# Reading the interface between a minibinder and MarR

The surface covered on this target, the DNA-binding transcriptional repressor MarR from Planctomycetota, spans helices, strands and connecting loops. It offers proline and tyrosine rings for packing, backbone groups for hydrogen bonding, and several charged side chains.

Target sequence: MKQQERPGFLISRLAYLFRLRIEALLAENDCELSAEESALLMVLVESGQPLRRGEFAEIMLRDKTTITRQLDGLVAKGLVQRKQDPSDGRAFLIYPTSKGTRQINKILPAAKALRDSLKQGLTAEEWEIGMKAMRQMKDNLIAMDSKKVTPTPQRVRQPEHTDKSTS

Starting minibinder, 83 residues: MSLKEQLLASLEENLELARAGRGRLEIYNRLAARFMAKLDEAESPGEEAVASEFSAATFDVYNSEEGDVEAILREYLAIIRGI

Here is the predicted structure of the unmutated complex.
Amino acid sequence: MKQQERPGFLISRLAYLFRLRIEALLAENDCELSAEESALLMVLVESGQPLRRGEFAEIMLRDKTTITRQLDGLVAKGLVQRKQDPSDGRAFLIYPTSKGTRQINKILPAAKALRDSLKQGLTAEEWEIGMKAMRQMKDNLIAMDSKKVTPTPQRVRQPEHTDKSTS
Amino acid sequence: MSLKEQLLASLEENLELARAGRGRLEIYNRLAARFMAKLDEAESPGEEAVASEFSAATFDVYNSEEGDVEAILREYLAIIRGI
């Protein structure tokens, strides 16, 4: 198998090309977001719930230091805000601002068009099989790291009444 | 009516619905729709802060228990009135 046909090479090149396309659509829509910032903000807006830094780190598969820097940038741009978690005074919950929501809503049509373009030349079945394979490969890689990771306490709460578990 | 007054009126209306026994998801949907309809109307830092707190209320209602909705709406009414 040639190097360019190996799954690691293909995955890295696909991720690179996709990032370039996201950056282009952000610029075309006058968004003040990087591709990484748009991913964080979209996760937040579409989740419908406030998130902690640790939850971002888990979702984004990034270290907390990187997530903190990115969230600080979003706060400085007025796109997210921090509120102290009423159930844990040392933790913050991250909410989108109205400005942040407007930024994401500006790009939603273009993001859909990009996703639709990725499907060209594929049947619906081929697309679904490809998506299942990518999710499984992600889970396999995560499982390899979990051999080295202390278990994270599970989150169980409503902010108003419930003790929370967080990491 | 100012944006602040409109969003306060929406919260007050939904507080009345919560007291009348309307469900959490109905109230969430009403708040979310109001927020989206007013999303582009903020023109000052004060109006942005009001809209952002209204959005936070919508998030907290979605993530609450049915019995907590009234308390959440009262809390955000107080927050927004203070802006």

None of these binders has been made or tested, so all structures and outcomes are computed predictions. The starting design has no reliably modelled position on the target. Each variant is built from the best design so far and compared with it.

## S55L+F59I

Problem: What is the predicted effect on binding of S55L+F59I, both in binder helix 3?

Solution: Negative. Binder Ser55 trades its hydroxyl for a larger hydrophobic group, and Phe59 trades its ring for a branched chain. Neither design is placed with confidence, so contacts cannot explain the decline or assign it to either mutation. The starting design stays.

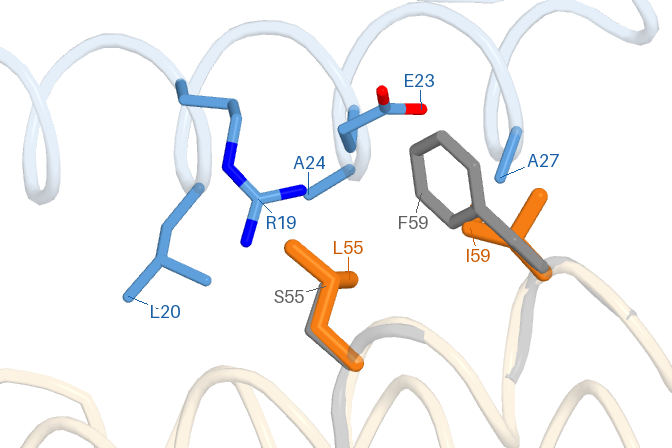
S55L+F59I with the old binder laid onto the new pose, showing old side chains in gray, new ones in orange, and target Arg19, Leu20 and Glu23 in blue. Dashes in these pictures mark polar contacts in a single prediction; the description keeps to bonds found in a majority of the models.

## Y62K

Problem: How would you characterise the impact of Y62K, in helix 3, on the bound state?

Solution: The bound state is predicted to be greatly stabilised. The binder now takes a defined position, with its Lys62 grazing target Ser47 and Gly48. A flexible chain may fit beside this loop more easily than a bulky ring, though such light contact hardly explains the size of the gain. Y62K is carried forward.

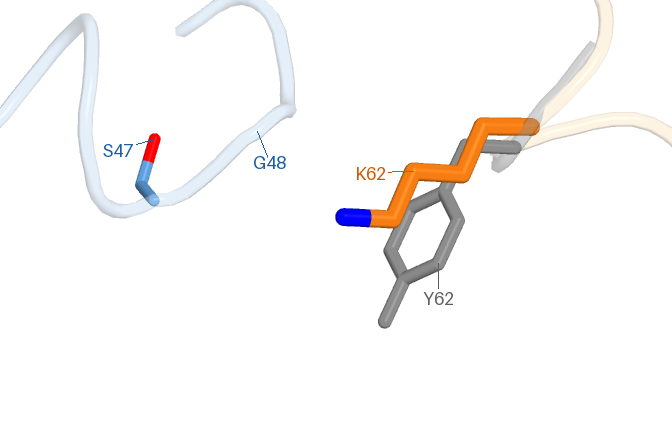
Y62K beside target Ser47 and Gly48.

## S55L

Problem: Is S55L, in helix 3, predicted to strengthen or weaken binding when made alone?

Solution: Neither; predicted binding stays about the same. Binder Ser55 only brushes target Pro96, whereas leucine rests against its ring. The extra nonpolar contact apparently brings no net benefit, and serine stays.

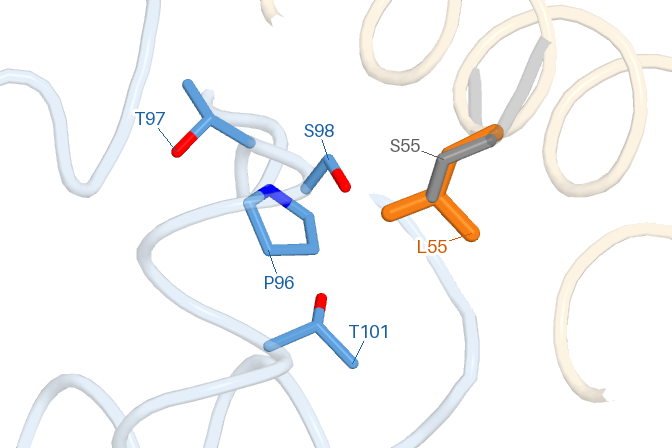
S55L with target Pro96, Thr97, Ser98 and Thr101.

## S52N

Problem: Would a variant with S52N, in helix 3, bind more weakly than the best design so far, or more strongly?

Solution: More weakly, by prediction. Like serine, binder Asn52 lies against target Thr97 and hydrogen-bonds to the Ser98 backbone, and it adds a backbone hydrogen bond with target Gln81. Binder Asp40 gains a salt bridge to target Arg102, binder Lys62 settles on target Gly48, and binder Leu39 exchanges target Asn105 for Ser98. These apparent gains leave the decline unexplained. Ser52 is kept.

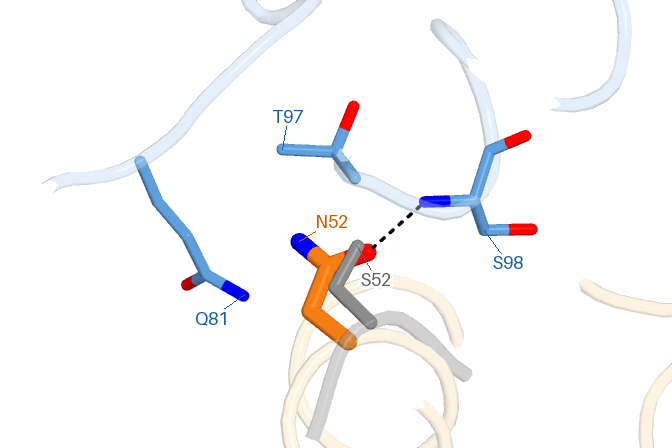
S52N with target Gln81, Thr97 and Ser98.

## D60P

Problem: What is the expected effect on binding of D60P, in helix 3?

Solution: Strongly negative. Binder Asp60 both hydrogen-bonds to and leans on target Tyr95, while the proline variant cannot be placed reliably. Proline removes the carboxylate and lacks the backbone amide hydrogen that a helix uses, so both lost bonding and distortion may contribute. Asp60 stays.

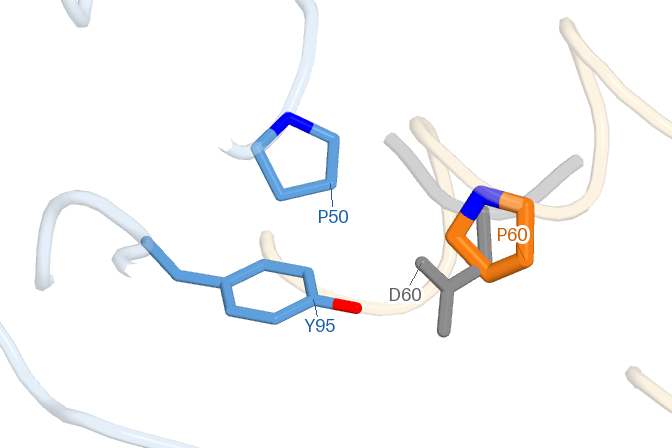
D60P laid onto the earlier design's pose, near target Pro50 and Tyr95.

## A42P

Problem: How does A42P, in the loop between binder helices 2 and 3, affect the modelled bound state?

Solution: It is predicted to be stabilised. Binder Ala42 has no lasting contact, whereas proline lightly meets target Ser98 and Arg102. Binder Asp40 meanwhile stops packing against that arginine. With so little new contact, the benefit may come from proline restricting the loop's shape. A42P is carried forward.

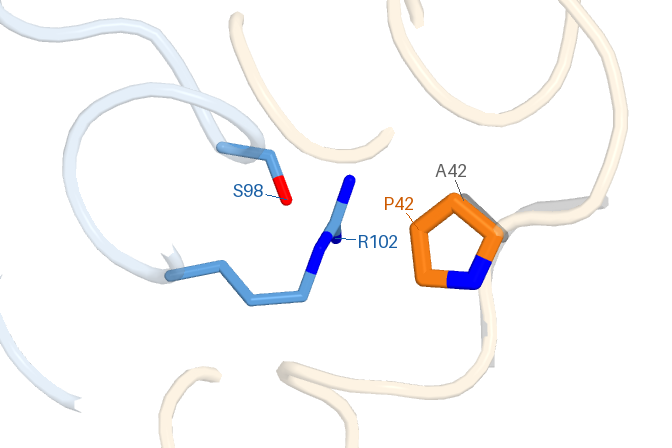
A42P beside target Ser98 and Arg102.

## D60P with Pro42 present

Problem: With the loop changed, is D60P in helix 3 predicted to strengthen or weaken binding?

Solution: It is predicted to weaken it greatly. Binder Asp60 again gives up its hydrogen bond and packing with target Tyr95, and no dependable binding arrangement remains. Proline seems to suit the loop far better than this helical site. The mutation is dropped.

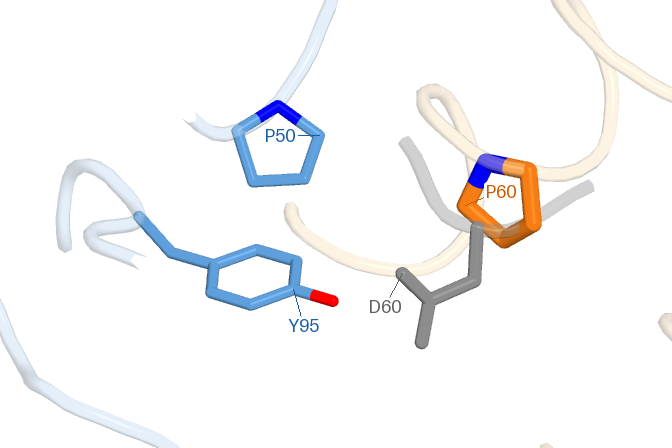
D60P with target Pro50 and Tyr95.

## F35H+L39Y

Problem: Would F35H+L39Y, both in helix 2, give weaker or stronger binding than the best design so far?

Solution: Much weaker, the prediction says. Binder Phe35 lies against target Ser98 and Thr101. Binder Leu39 covers target Thr101, Arg102 and Asn105, with a backbone hydrogen bond to Arg102. The variant's position is uncertain. Histidine is more polar than phenylalanine and tyrosine bulkier than leucine, so either could spoil the fit against this target helix. Neither is kept.

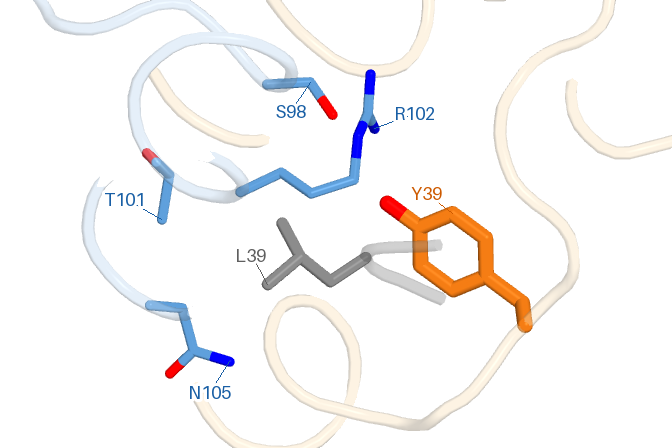
L39Y laid onto the earlier design's pose, with target Ser98, Thr101, Arg102 and Asn105.

## S52V+A56L

Problem: What is the predicted effect on binding of S52V+A56L, both in helix 3?

Solution: Strongly negative. Binder Ser52 sits against target Thr97 and bonds to the Ser98 backbone, while binder Ala56 nestles against target Lys83 and Tyr95. The variant has no convincing placement. Valine lacks serine's hydroxyl and leucine may crowd the target strands, but their effects cannot be separated. Both small residues stay.

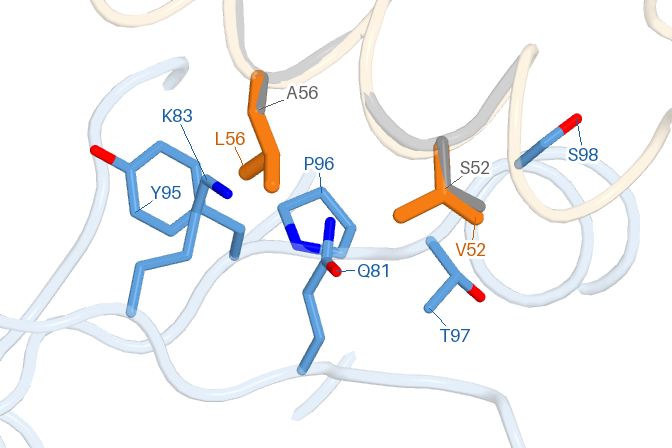
S52V+A56L laid onto the earlier design's pose, with target Lys83, Tyr95, Thr97 and Ser98.

## P42Q+F59Q

Problem: How would you describe the impact on the bound state of P42Q+F59Q, in the loop and helix 3 respectively?

Solution: The modelled bound state is severely destabilised. Binder Pro42 only skims target Ser98 and Arg102, but binder Phe59 spreads across target Gly48, Gln49, Pro50, Tyr95 and Pro96. With both glutamines, the binder loses its defined position. Removing the aromatic packing is a plausible cause, although neither mutation is tested alone. The pair is dropped.

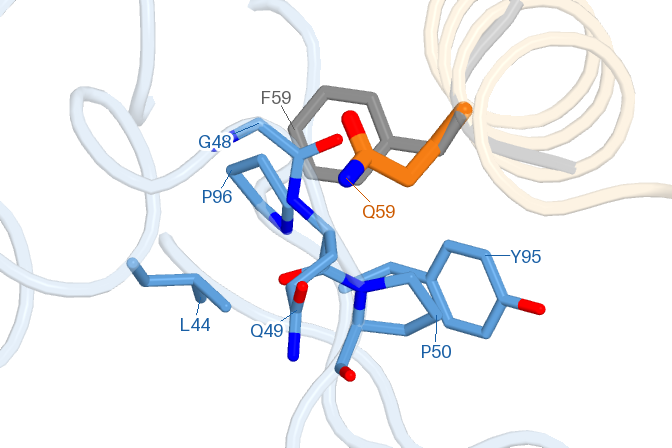
F59Q laid onto the earlier design's pose, among target Leu44, Gly48, Gln49, Pro50, Tyr95 and Pro96.

## E53L

Problem: Is E53L, in helix 3, predicted to strengthen or weaken binding?

Solution: It is predicted to weaken it sharply. Binder Glu53 forms a salt bridge with target Lys83, which uncharged leucine cannot replace, and the variant docks without certainty. The charge pair probably helps align the helix. Glu53 stays.

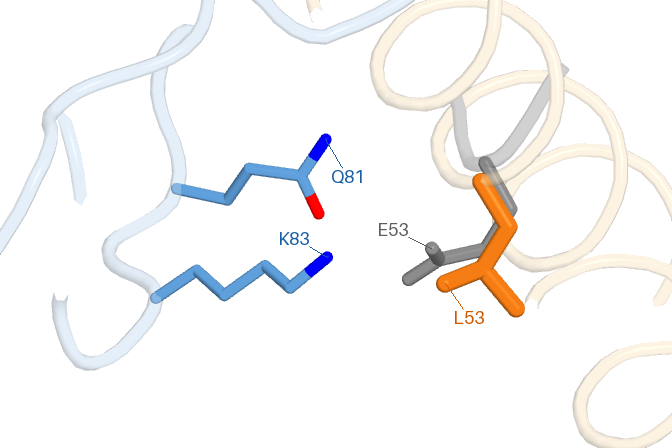
E53L with target Gln81 and Lys83.

## L39Q

Problem: Would a variant with L39Q, in helix 2, bind more weakly or more strongly?

Solution: Far more weakly, as modelled. Binder Leu39 packs against target Thr101, Arg102 and Asn105 and makes a backbone hydrogen bond to Arg102, whereas glutamine holds no consistent contact. This suggests that the nonpolar parts of those polar target residues favor a hydrophobic partner. Leu39 is kept.

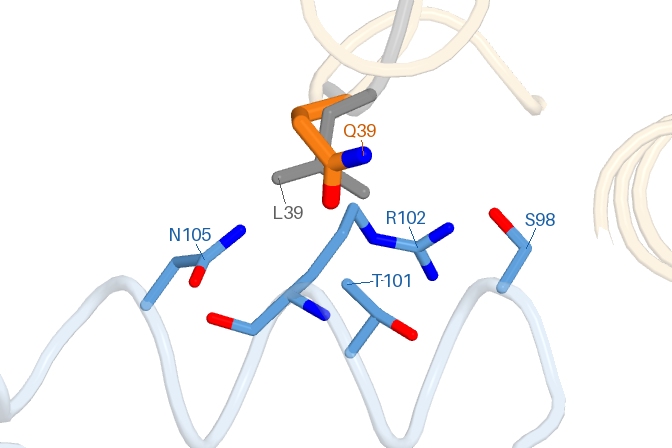
L39Q with target Ser98, Thr101, Arg102 and Asn105.

## P42T+N63R

Problem: What is the predicted effect on binding of P42T+N63R, in the loop and helix 3 respectively?

Solution: Positive. Binder Thr42 hydrogen-bonds to target Arg102, which proline only grazes. Binder Asn63 bonds to the target Gly48 backbone and rests on Gln49. The longer arginine instead bonds to the target Pro50 backbone, lies along Pro50 and Leu93, and forms a salt bridge with target Glu55, though it also nears the like charge of target Arg52.

Elsewhere, binder Tyr28, Phe59 and Lys62 gain packing with target Gly48, Leu44 and Gln49, respectively. The new interactions presumably outweigh any repulsion, but neither mutation can take sole credit. Both are carried forward.

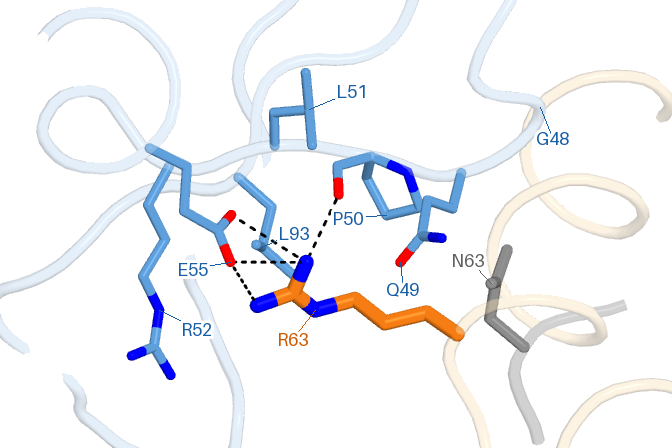
N63R with target Gly48, Gln49, Pro50, Arg52, Glu55 and Leu93.

## S55L with Thr42 and Arg63 present

Problem: How does S55L, in helix 3, affect the bound state in this setting?

Solution: It is predicted to be greatly destabilised. Binder Ser55 lightly meets target Pro96, but leucine now finds no stable contact, and binder Phe59 loses its packing with target Leu44. Because the same mutation is neutral in an earlier design, tolerance for bulk here seems to depend on the rest of the binder. Ser55 stays.

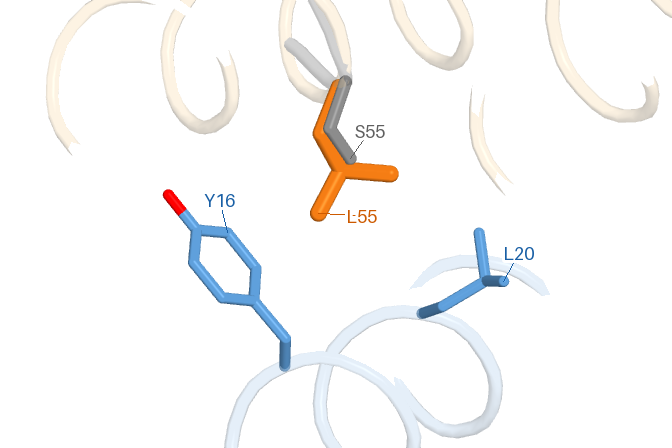
S55L with the old binder laid onto the new pose, near target Tyr16 and Leu20.

## K62A

Problem: Is K62A, in helix 3, predicted to strengthen or weaken binding?

Solution: It is predicted to weaken it. Binder Lys62 hydrogen-bonds to the target Ser47 backbone and runs along Gly48 and Gln49. Alanine keeps only the Gln49 contact, and binder Tyr28 parts from target Gly48. Lysine's reach and terminal amine probably both matter, and it is kept.

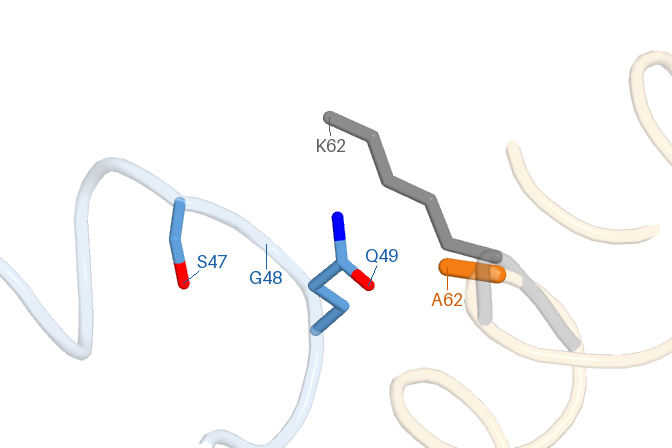
K62A beside target Ser47, Gly48 and Gln49.

## The design with A42T+Y62K+N63R

The best design overall comes from the P42T+N63R variant and differs from the start by A42T+Y62K+N63R. It ranks far above the start, with a confidently predicted interface.

Final sequence: MSLKEQLLASLEENLELARAGRGRLEIYNRLAARFMAKLDETESPGEEAVASEFSAATFDVKRSEEGDVEAILREYLAIIRGI

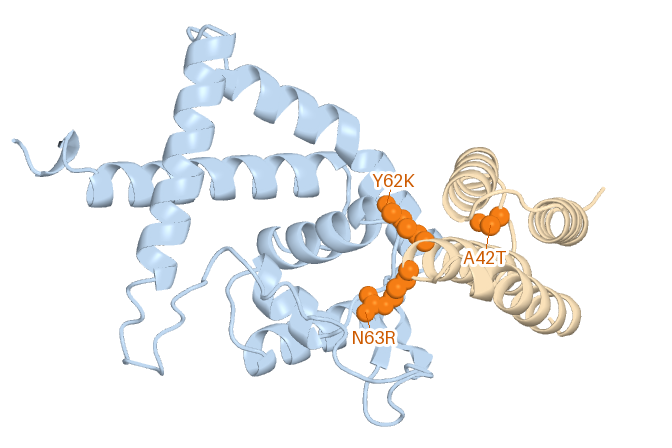
The whole final complex, with the target pale blue, the binder pale orange, and side chains that differ from the start as orange spheres.

## What this target wants from a binder

The predictions favor hydrophobic packing in two places: binder Phe59 among target Leu44, Pro50, Tyr95 and Pro96, and binder Phe35 and Leu39 against the target helix bearing Thr101. Of these, only Leu39 is tested alone.

Around that packing, they favor acidic binder residues at 53 and 60, facing target Lys83 and Tyr95, and lysine at 62 reaching the target Ser47 backbone. Binder Thr42 and Arg63 are favored as a pair, meeting target Arg102 and Glu55. Binder Glu48 also bonds to target Ser98 and Arg102, though no variant probes it.

Small side chains appear safest at binder positions 52, 55 and 56. The predictions disfavor proline at 60, leucine at 53, glutamine at 39, and tyrosine or alanine at 62.